# Reading an Interface: A Minibinder on the Helical Face of a Glutaredoxin

The surface covered here is mostly one helix of the target. It offers a greasy stripe of isoleucine, methionine and leucine, edged by a histidine, an aspartate and a lysine. Beside it lie a short strand carrying another aspartate and a loop near the chain's end that is rich in valine. The target is a glutaredoxin from *Sanguibacter gelidistatuariae*, a member of a family of small thiol-disulfide enzymes.

The binder is a 66-residue minibinder that meets this surface with two helices, called helix 2 and helix 3. Structures and outcomes alike are computed, not measured: each effect comes from comparing how a structure prediction model scored the interfaces.

Target sequence: MVGTSAQTNRGDHVTTPTAPALTVTVVTANACHHCHDAIDVLMKNALSYQIDVREVPSSCAEGRELIATHRPPMSPLVLINGEYFSSGRLPRKKLRDYLNAHATPVVVDSDLTPQAARHHG

Starting binder sequence: NLFIIDELRRRVKDANARNIVKNTRYFYERGRSGEREYRIAVRRLMRQLRRAGETYLVDLARRLLQ

Backbone model:
């Protein structure tokens, strides 16, 4: 018999509802080298977190409005759920920390994880 | 495989699965350099479709791994 645990189950909450997918908007520009990298990083993270990556050209009406509102000093402009996140080179550590704190994980089946740790890959 | 990806885009209703279809297309268009991520995305799509109750689309998604 377990004899020392005196804690009642006061902390047993109804499971927190799954947060909806985060919308990540990338406002792109012509000849934007960092834009491709940002999209690639975000699409890779979308394999692990429930995020919806949207590309918006700065030349369309929505893109022009976003640039006018946020006035990013560099491209791409990245918004998460409509709020400014970054501009220019996408900060990978900041992104990972943000997703860990705010995004719902994609259900990851451990049997689906590829074995990638060979000598050169 | 674009035909199948387009069919999935049109028919999948679950928001999370729809996001994975976008990932699948992105990595498909990368050809060989995206092949690993493409296969991961398809497997995760199948699992998410099962979770969301859209099991009728799992066989369609599986064809992307043929």
């Amino acid at each position: 018999m377990v004899g020392t645990s005196a804690q009642t189950n006061r902390g047993d909450h109804v499971t927190t509802p799954t947060a909806p997918a985060l919308t990540v908007t990338v406002v792109t520009a012509n000849a934007c080298h960092h834009c491709h990298d940002a999209i690639d990083v975000l699409m890779k993270n979308a394999l692990s977190y429930q995020i919806d990556v949207r590309e918006v050209p700065s030349s369309c009406a929505e893109g022009r409005e976003l640039i006018a509102t946020h006035r990013p000093p560099m491209s791409p402009l990245v918004l998460i759920n409509g709020e400014y996140f970054s501009s220019g080179r996408l900060p990978r550590k900041k992104l990972r920390d943000y997703l860990n704190a705010h995004a719902t994980p994609v259900v990851v089946d451990s049997d689906l994880t590829p074995q990638a740790a060979r000598h050169h890959g | 495989n674009l035909f199948i990806i387009d069919e999935l885009r049109r028919r999948v209703k679950d928001a999370n699965a729809r996001n994975i279809v976008k990932n699948t297309r992105y990595f498909y268009e990368r050809g060989r350099s995206g092949e690993r991520e493409y296969r991961i995305a398809v497997r995760r799509l199948m699992r998410q479709l099962r979770r969301a109750g859209e099991t009728y689309l799992v066989d369609l998604a599986r064809r992307l791994l043929q």

In the starting model, helix 2 of the binder laid Y26 and F27 along the target's helix, around I39, D40, M43, K44 and L47, while K22 reached D52. Helix 3 placed I40 and R44 near L47, and R47 near D109. Each mutant below was compared with the running best, which at first was this starting design.

## 1. Y26D

Binder residue Y26, in helix 2, packed on target residues I39, D40 and M43 and hydrogen-bonded to D40. The swap put an aspartate there. Once Y26D was introduced, the binder became a far weaker one, by prediction, and the running best was kept. The mutant's pose was too uncertain for its contacts to be read. A likely reason is charge: the swap removed an aromatic ring and set a second acid near D40.

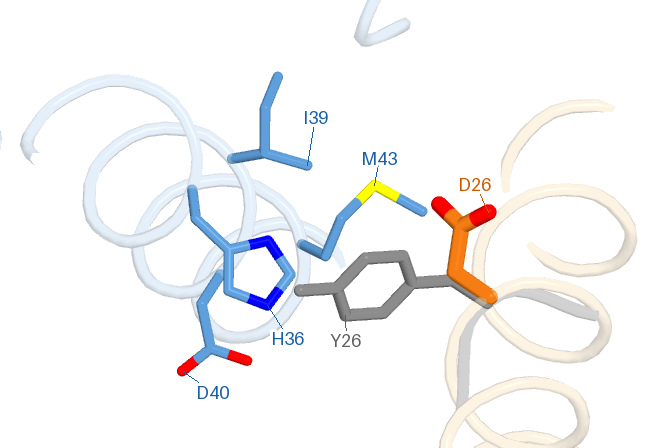
Y26D, with the old side chain gray, the new one orange and target residues H36, I39, D40 and M43 blue, the mutant laid onto the earlier design's pose. In every panel, a dashed line is a polar contact in that particular model; the text follows the consensus of the predictions, so the two can differ.

## 2. N19D

N19 sits in helix 2, one turn or so before K22, and packed on the target's D52. The swap replaced its neutral amide with an acid. With N19D, this binder was predicted to grip the target far worse, so the running best stood. No new contacts could be read with confidence. Repulsion between the new aspartate and D52 would fit the result.

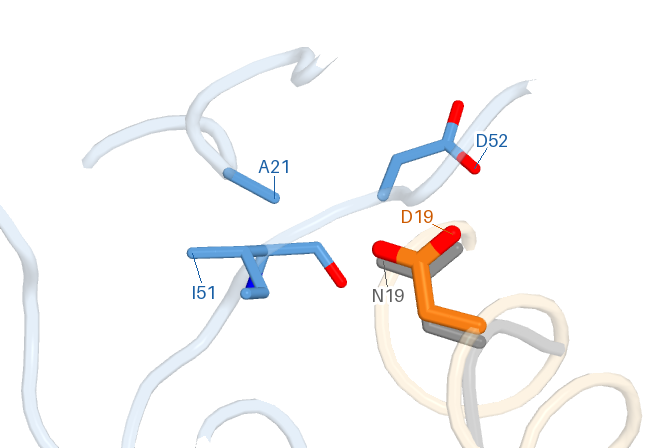
N19D, drawn with target residues A21, I51 and D52.

## 3. R44Y

R44, in helix 3, packed on the target's L47 and hydrogen-bonded to that residue's backbone. The swap exchanged a long, charged side chain for an aromatic one. Set against the running best, the R44Y mutant was worse, by prediction, and was not carried forward. Y44 still packed on L47 and added V108, but the hydrogen bond was gone. Its loss probably cost more than the extra packing returned.

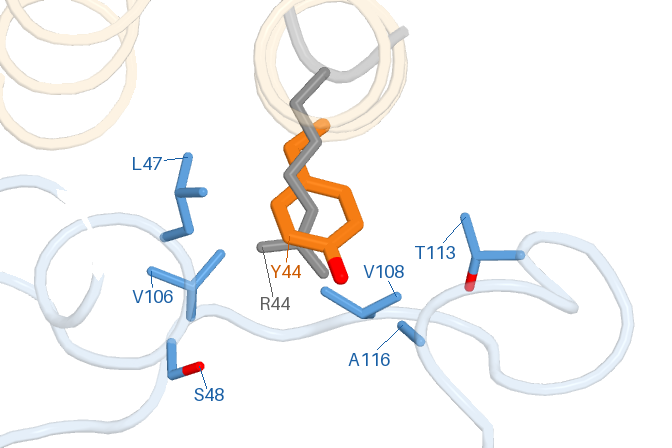
R44Y, drawn with target residues L47, S48, V106, V108, T113 and A116.

## 4. K22Y and R51A

Two swaps came together. K22, in helix 2, formed a salt bridge with the target's D52 and a hydrogen bond to the backbone of V53. R51, near the end of helix 3, packed on V107. Once K22Y and R51A were introduced, the binder became a far weaker one in the model, and the running best was unchanged. Y22 packed on M43 and hydrogen-bonded to E55, A51 made only a slight contact with T15, and the pose moved, losing the salt bridge between the binder's R47 and D109. Losing the positive charge facing D52 may have mattered, but the pair cannot be separated here.

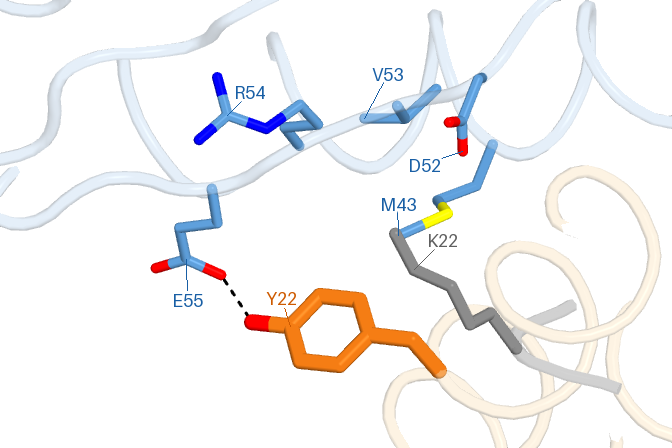
K22Y, drawn with target residues M43, D52, V53, R54 and E55.

## 5. N19Y

Position 19 came up again, its asparagine still packed on D52. This time the swap brought in a large aromatic side chain with a hydroxyl. With N19Y, this binder was expected to grip the target far worse, and the running best remained in place. Y19 skimmed A46, Y49, Q50, I51 and V106 without settling firmly on any of them, although the binder's N16 gained packing on T18. The ring was probably too bulky for the space asparagine had filled.

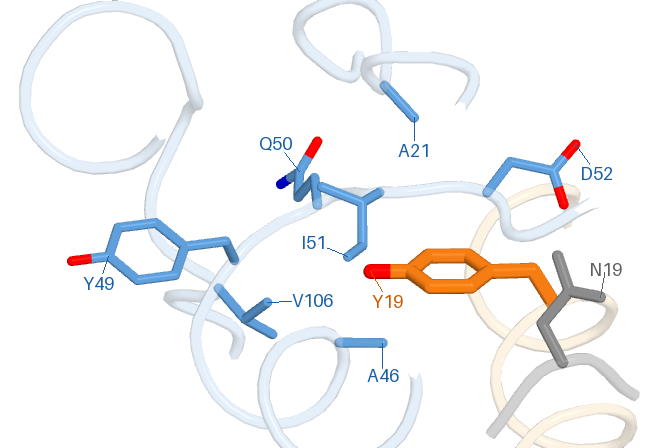
N19Y, drawn with target residues A21, A46, Y49, Q50, I51, D52 and V106.

## 6. F27Y and R43Q

This mutant also carried two swaps. F27, in helix 2, packed on the target's M43, K44 and L47; R43, in helix 3, packed on L112. F27Y added a hydroxyl to the ring, and R43Q removed a positive charge. Set against the running best, the double mutant was far worse, by prediction, and was dropped. Neither new side chain had a trustworthy placement. A polar hydroxyl in a greasy contact is one possible cause, but the result belongs to the pair.

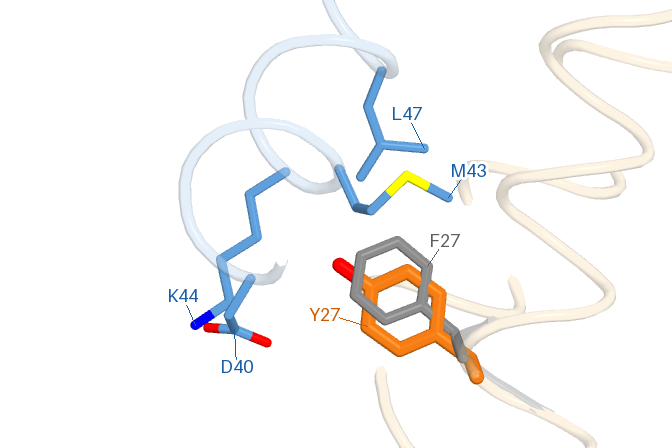
F27Y, drawn with target residues D40, M43, K44 and L47, the mutant laid onto the earlier design's pose.

## 7. N19F

Here N19, packed on D52, gave way to phenylalanine, an aromatic side chain without the hydroxyl of tyrosine. Once N19F was introduced, the binder became a far weaker one, by prediction, leaving the running best as it was. F19 did pack, on A21 and D52, while the binder's Y26 lost its packing on D40. A large, nonpolar ring is likely a poor partner for a charged aspartate.

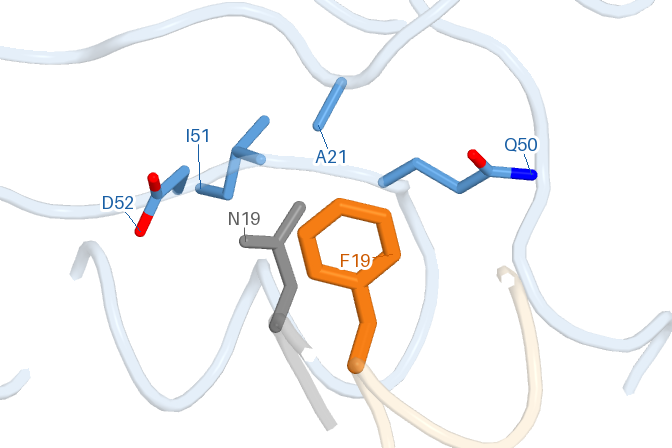
N19F, drawn with target residues A21, Q50, I51 and D52.

## 8. K22E

K22, with its salt bridge to D52 and its hydrogen bond to the backbone of V53, was tested alone. The swap reversed its charge. With K22E, this binder was predicted to grip the target far worse, and the running best was retained. The new contacts could not be read reliably. The simplest inference is that attraction to D52 turned into repulsion.

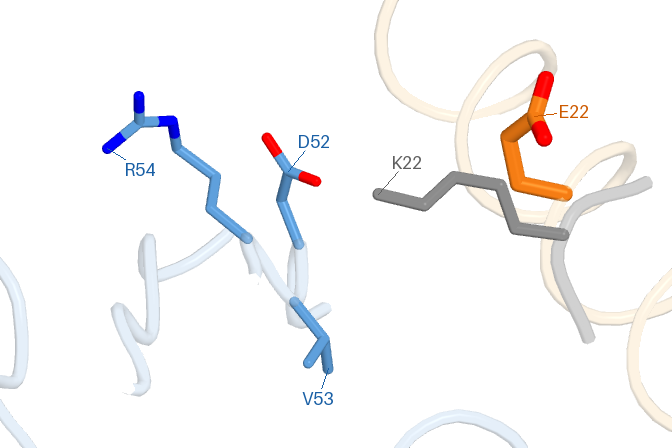
K22E, drawn with target residues D52, V53 and R54.

## 9. N23I

N23 lies in helix 2 beside K22. It packed on the target's M43 and hydrogen-bonded to that residue's backbone. The swap traded the amide for a branched, nonpolar side chain. Set against the running best, the N23I mutant was better, by prediction, and became the new running best. I23 packed on A46 and L47. The pose shifted: the binder's R32 formed a salt bridge with D40, though it also came near the like-charged K44, and F27 lost its packing on M43 and L47. A nonpolar side chain probably suits this greasy stretch better than an amide does.

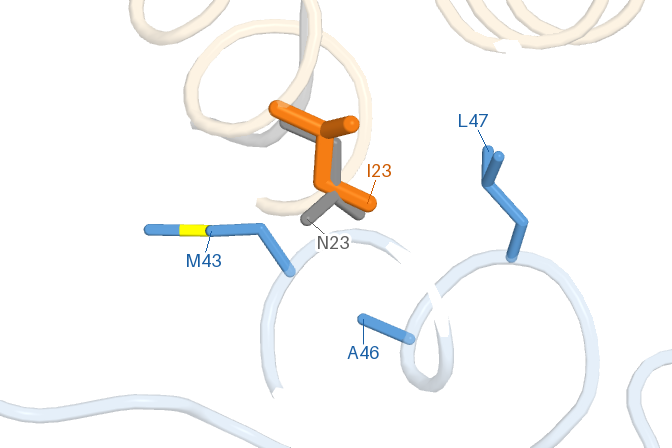
N23I, drawn with target residues M43, A46 and L47.

## 10. R44A

In the new running best, R44 kept its hydrogen bond to the backbone of L47 and packed on L47, V106 and V108. The swap cut the side chain back to a methyl group. Once R44A was introduced, the binder became a weaker one in the model, and the running best held. A44 had no lasting contact with the target. Alanine's side chain can neither form the hydrogen bond nor reach far enough to replace the packing, which plausibly explains the loss.

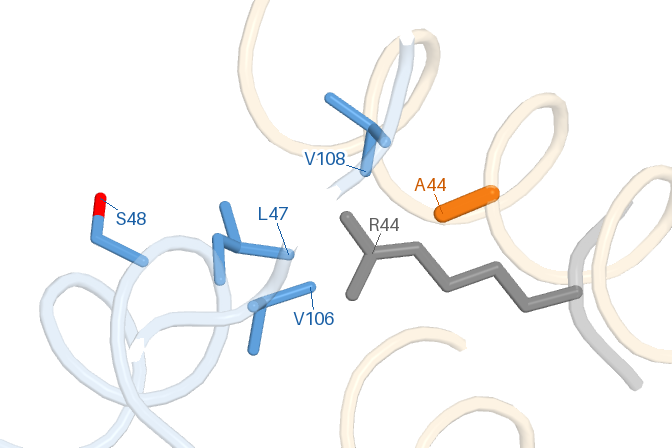
R44A, drawn with target residues L47, S48, V106 and V108.

## 11. Y26F

Y26 still packed on I39, D40 and M43 and hydrogen-bonded to D40. This swap removed only the hydroxyl and kept the ring. With Y26F, this binder was expected to grip the target worse, and it was not adopted. F26 stayed packed on I39 and M43 but lost both contacts with D40. The hydroxyl therefore appears to earn its place through D40.

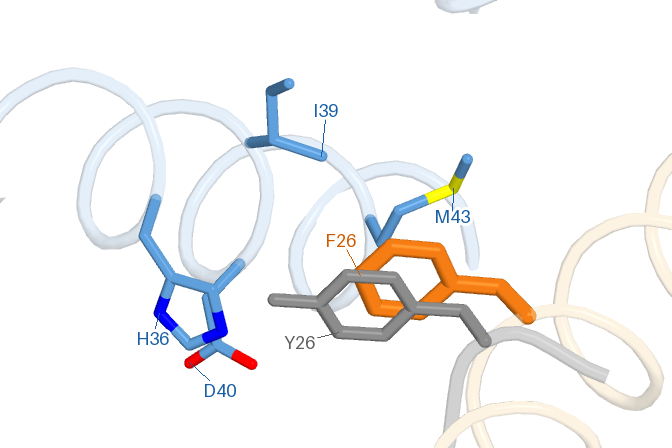
Y26F, drawn with target residues H36, I39, D40 and M43.

## 12. Y26R

The same tyrosine, with the same contacts, was now exchanged for a long, positively charged side chain. Set against the running best, the Y26R mutant was far worse, by prediction, and went no further. Yet R26 looked well occupied: it packed on I39 and M43, formed a salt bridge with D40 and hydrogen-bonded to the backbone of H36. The pose shifted, with R30 now pairing with D40 in place of R32. The contacts do not explain so large a drop, though the loss of the aromatic ring may contribute.

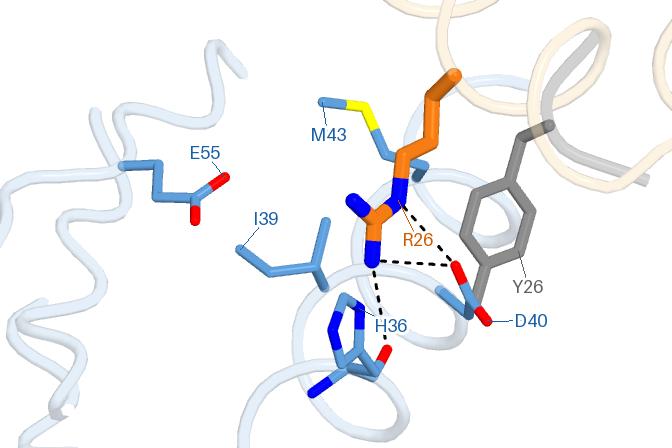
Y26R, drawn with target residues H36, I39, D40, M43 and E55.

## 13. Y26N and E37S

Y26, with its contacts to I39, D40 and M43, was changed together with E37, a helix 3 residue packed on K44 and L47. Both swaps brought in smaller polar side chains. Once Y26N and E37S were introduced, the binder became a far weaker one, by prediction, and the running best stayed. Neither new residue was placed with confidence. Losing the ring probably hurt, but the share due to E37S is unknown.

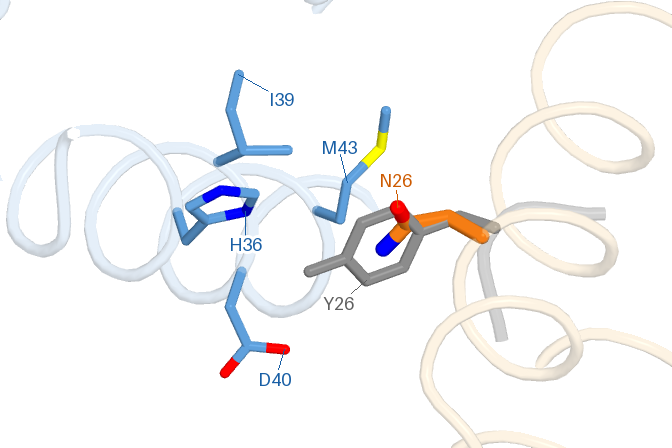
Y26N, drawn with target residues H36, I39, D40 and M43.

## 14. A15P

A15, in helix 2, had no steady contact with the target. The swap introduced proline, whose ring restricts the backbone. With A15P, this binder was predicted to grip the target better, and it became the running best. P15 touched nothing on the target either. The pose shifted, however: I23 and F27 now packed on M43, and F27 regained L47, while Y26 lost its packing on D40 and R32 its salt bridge there. Any benefit must be indirect, and the contacts alone do not settle how it arose.

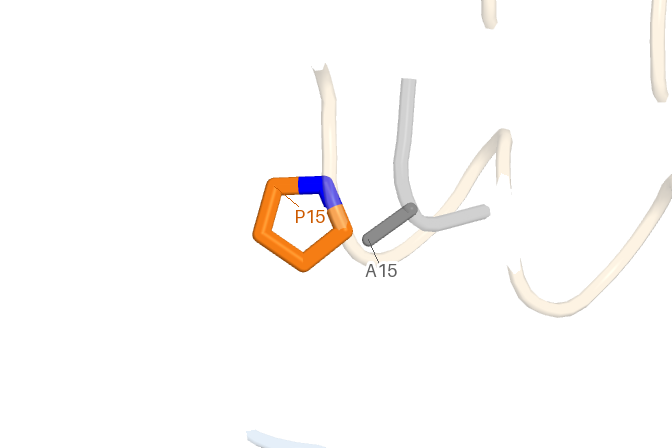
A15P, with no target residue close enough to be drawn.

## 15. N1P and R44N

N1, in the loop that begins the binder, had no steady contact with the target. R44 hydrogen-bonded to the backbone of L47 and packed on L47 and V106. The swaps were to proline and to asparagine. Set against the running best, the double mutant was better, by prediction, and replaced it. N44 kept the hydrogen bond but not the packing, P1 remained free of the target, Y26 packed on D40 again, and I23 lost L47. Retaining that hydrogen bond with a shorter, uncharged side chain may have helped, but N1P cannot be ruled out as the source.

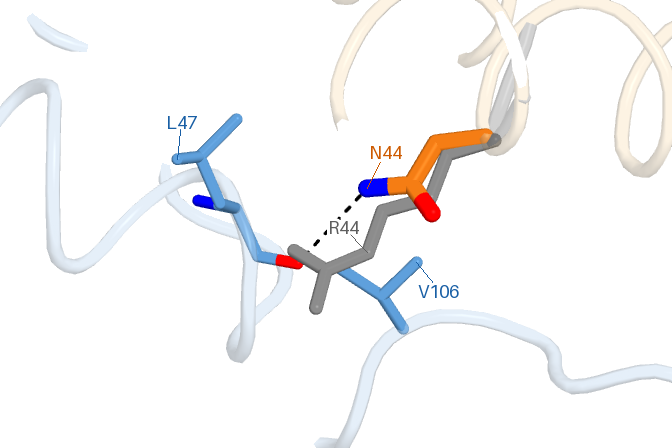
R44N, drawn with target residues L47 and V106, the old binder laid onto the new pose.

## 16. A41I

A41, in helix 3, only grazed the target's L47. The swap replaced it with a much larger nonpolar side chain. Once A41I was introduced, the binder became a far weaker one in the model, and the running best was untouched. I41 packed on L47, as did I23, and R32 regained its salt bridge with D40. But the pose shifted, F27 lost M43 and L47, and N19 lost D52. The added bulk probably pushed better-placed residues aside.

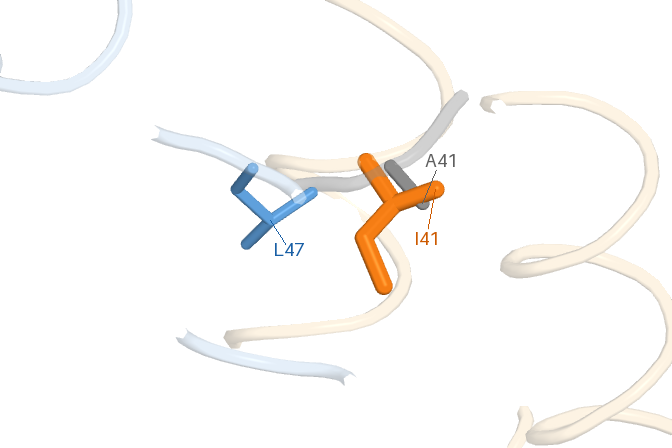
A41I, drawn with target residue L47, the old binder laid onto the new pose.

## 17. R50Y

R50, late in helix 3, packed on the target's L112. The swap exchanged its charge for an aromatic ring. With R50Y, this binder was predicted to grip the target about the same, so the running best was kept. Y50 packed on A116 instead, R47 gained packing on V107, and Y26 lost its packing on D40. These gains and losses may roughly cancel.

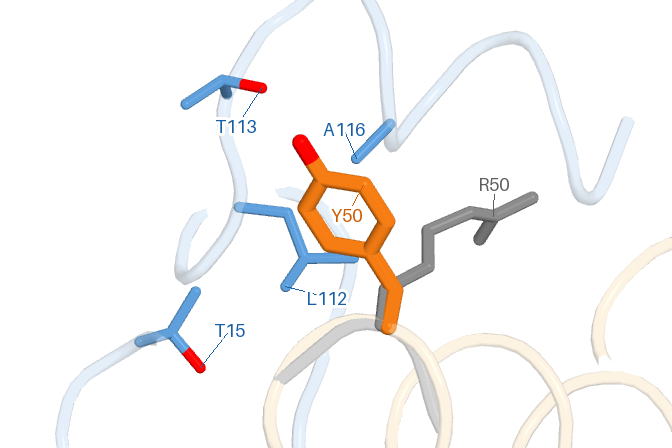
R50Y, drawn with target residues T15, L112, T113 and A116, the old binder laid onto the new pose.

## 18. E37K and I40G

Both swaps fell in helix 3. E37 packed on K44 and L47, and I40 packed on L47. E37K reversed a charge, and I40G removed a whole side chain. Set against the running best, the double mutant was far worse, by prediction, and was set aside. K37 scarcely met K44, and G40 met nothing. The pose shifted: I20, I23 and N44 packed on L47, while F27 lost K44 and L47 and N19 lost D52. Like charges at K44 and the missing isoleucine are both plausible causes, which this mutant cannot separate.

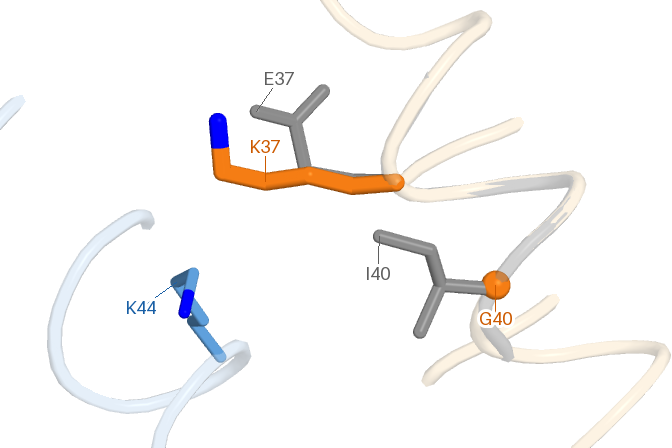
E37K and I40G, drawn with target residue K44, the old binder laid onto the new pose.

## The design that remained

The overall best was the mutant from trial 15, which carries N1P, A15P, N23I and R44N. It was predicted to be far better than the starting design, with a confidently modelled interface.

Final binder sequence: PLFIIDELRRRVKDPNARNIVKITRYFYERGRSGEREYRIAVRNLMRQLRRAGETYLVDLARRLLQ

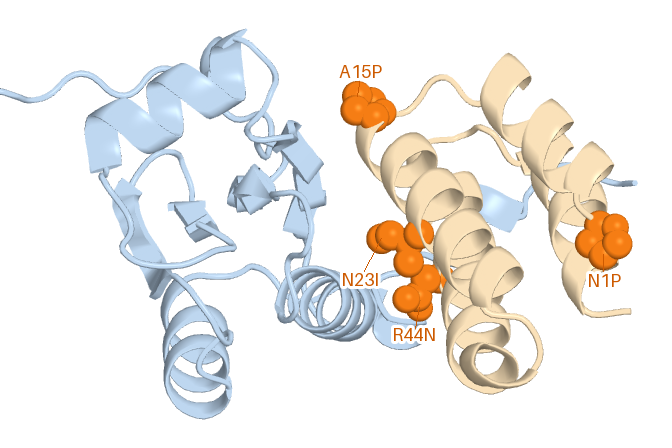
The whole final complex, with the target pale blue, the binder pale orange and the side chains that differ from the start shown as orange spheres.

## What this target wants from a binder

The predictions favor a helix laid along I39, D40, M43 and L47 of the target. Position 26 of the binder wants a tyrosine: its ring packs on I39 and M43, and its hydroxyl serves D40. Phenylalanine lost some of the predicted affinity, and arginine lost much more despite a salt bridge. Position 23 favors a nonpolar side chain such as isoleucine, facing M43 and A46. Position 27 holds a phenylalanine in the greasy stripe; its one replacement, tyrosine, was tested only alongside another swap.

Near D52, position 22 should carry a positive charge, as the reversal to glutamate showed most clearly. Position 19 favors the small, neutral asparagine, since an acid and two large rings all did far worse there.

On helix 3, position 44 seems to need a side chain that can hydrogen-bond to the backbone of L47. Tyrosine and alanine lost that bond and fared worse; asparagine kept it and fared better, though in company with N1P. Position 41 is best left small. E37 and I40 look worth keeping, but they were changed only in combinations. Position 50 tolerates either arginine or tyrosine.

The things to avoid are acids facing D40 or D52, and bulk where the helices already fit closely. A15P adds a last lesson: a residue that never touches the target can still change the predicted grip.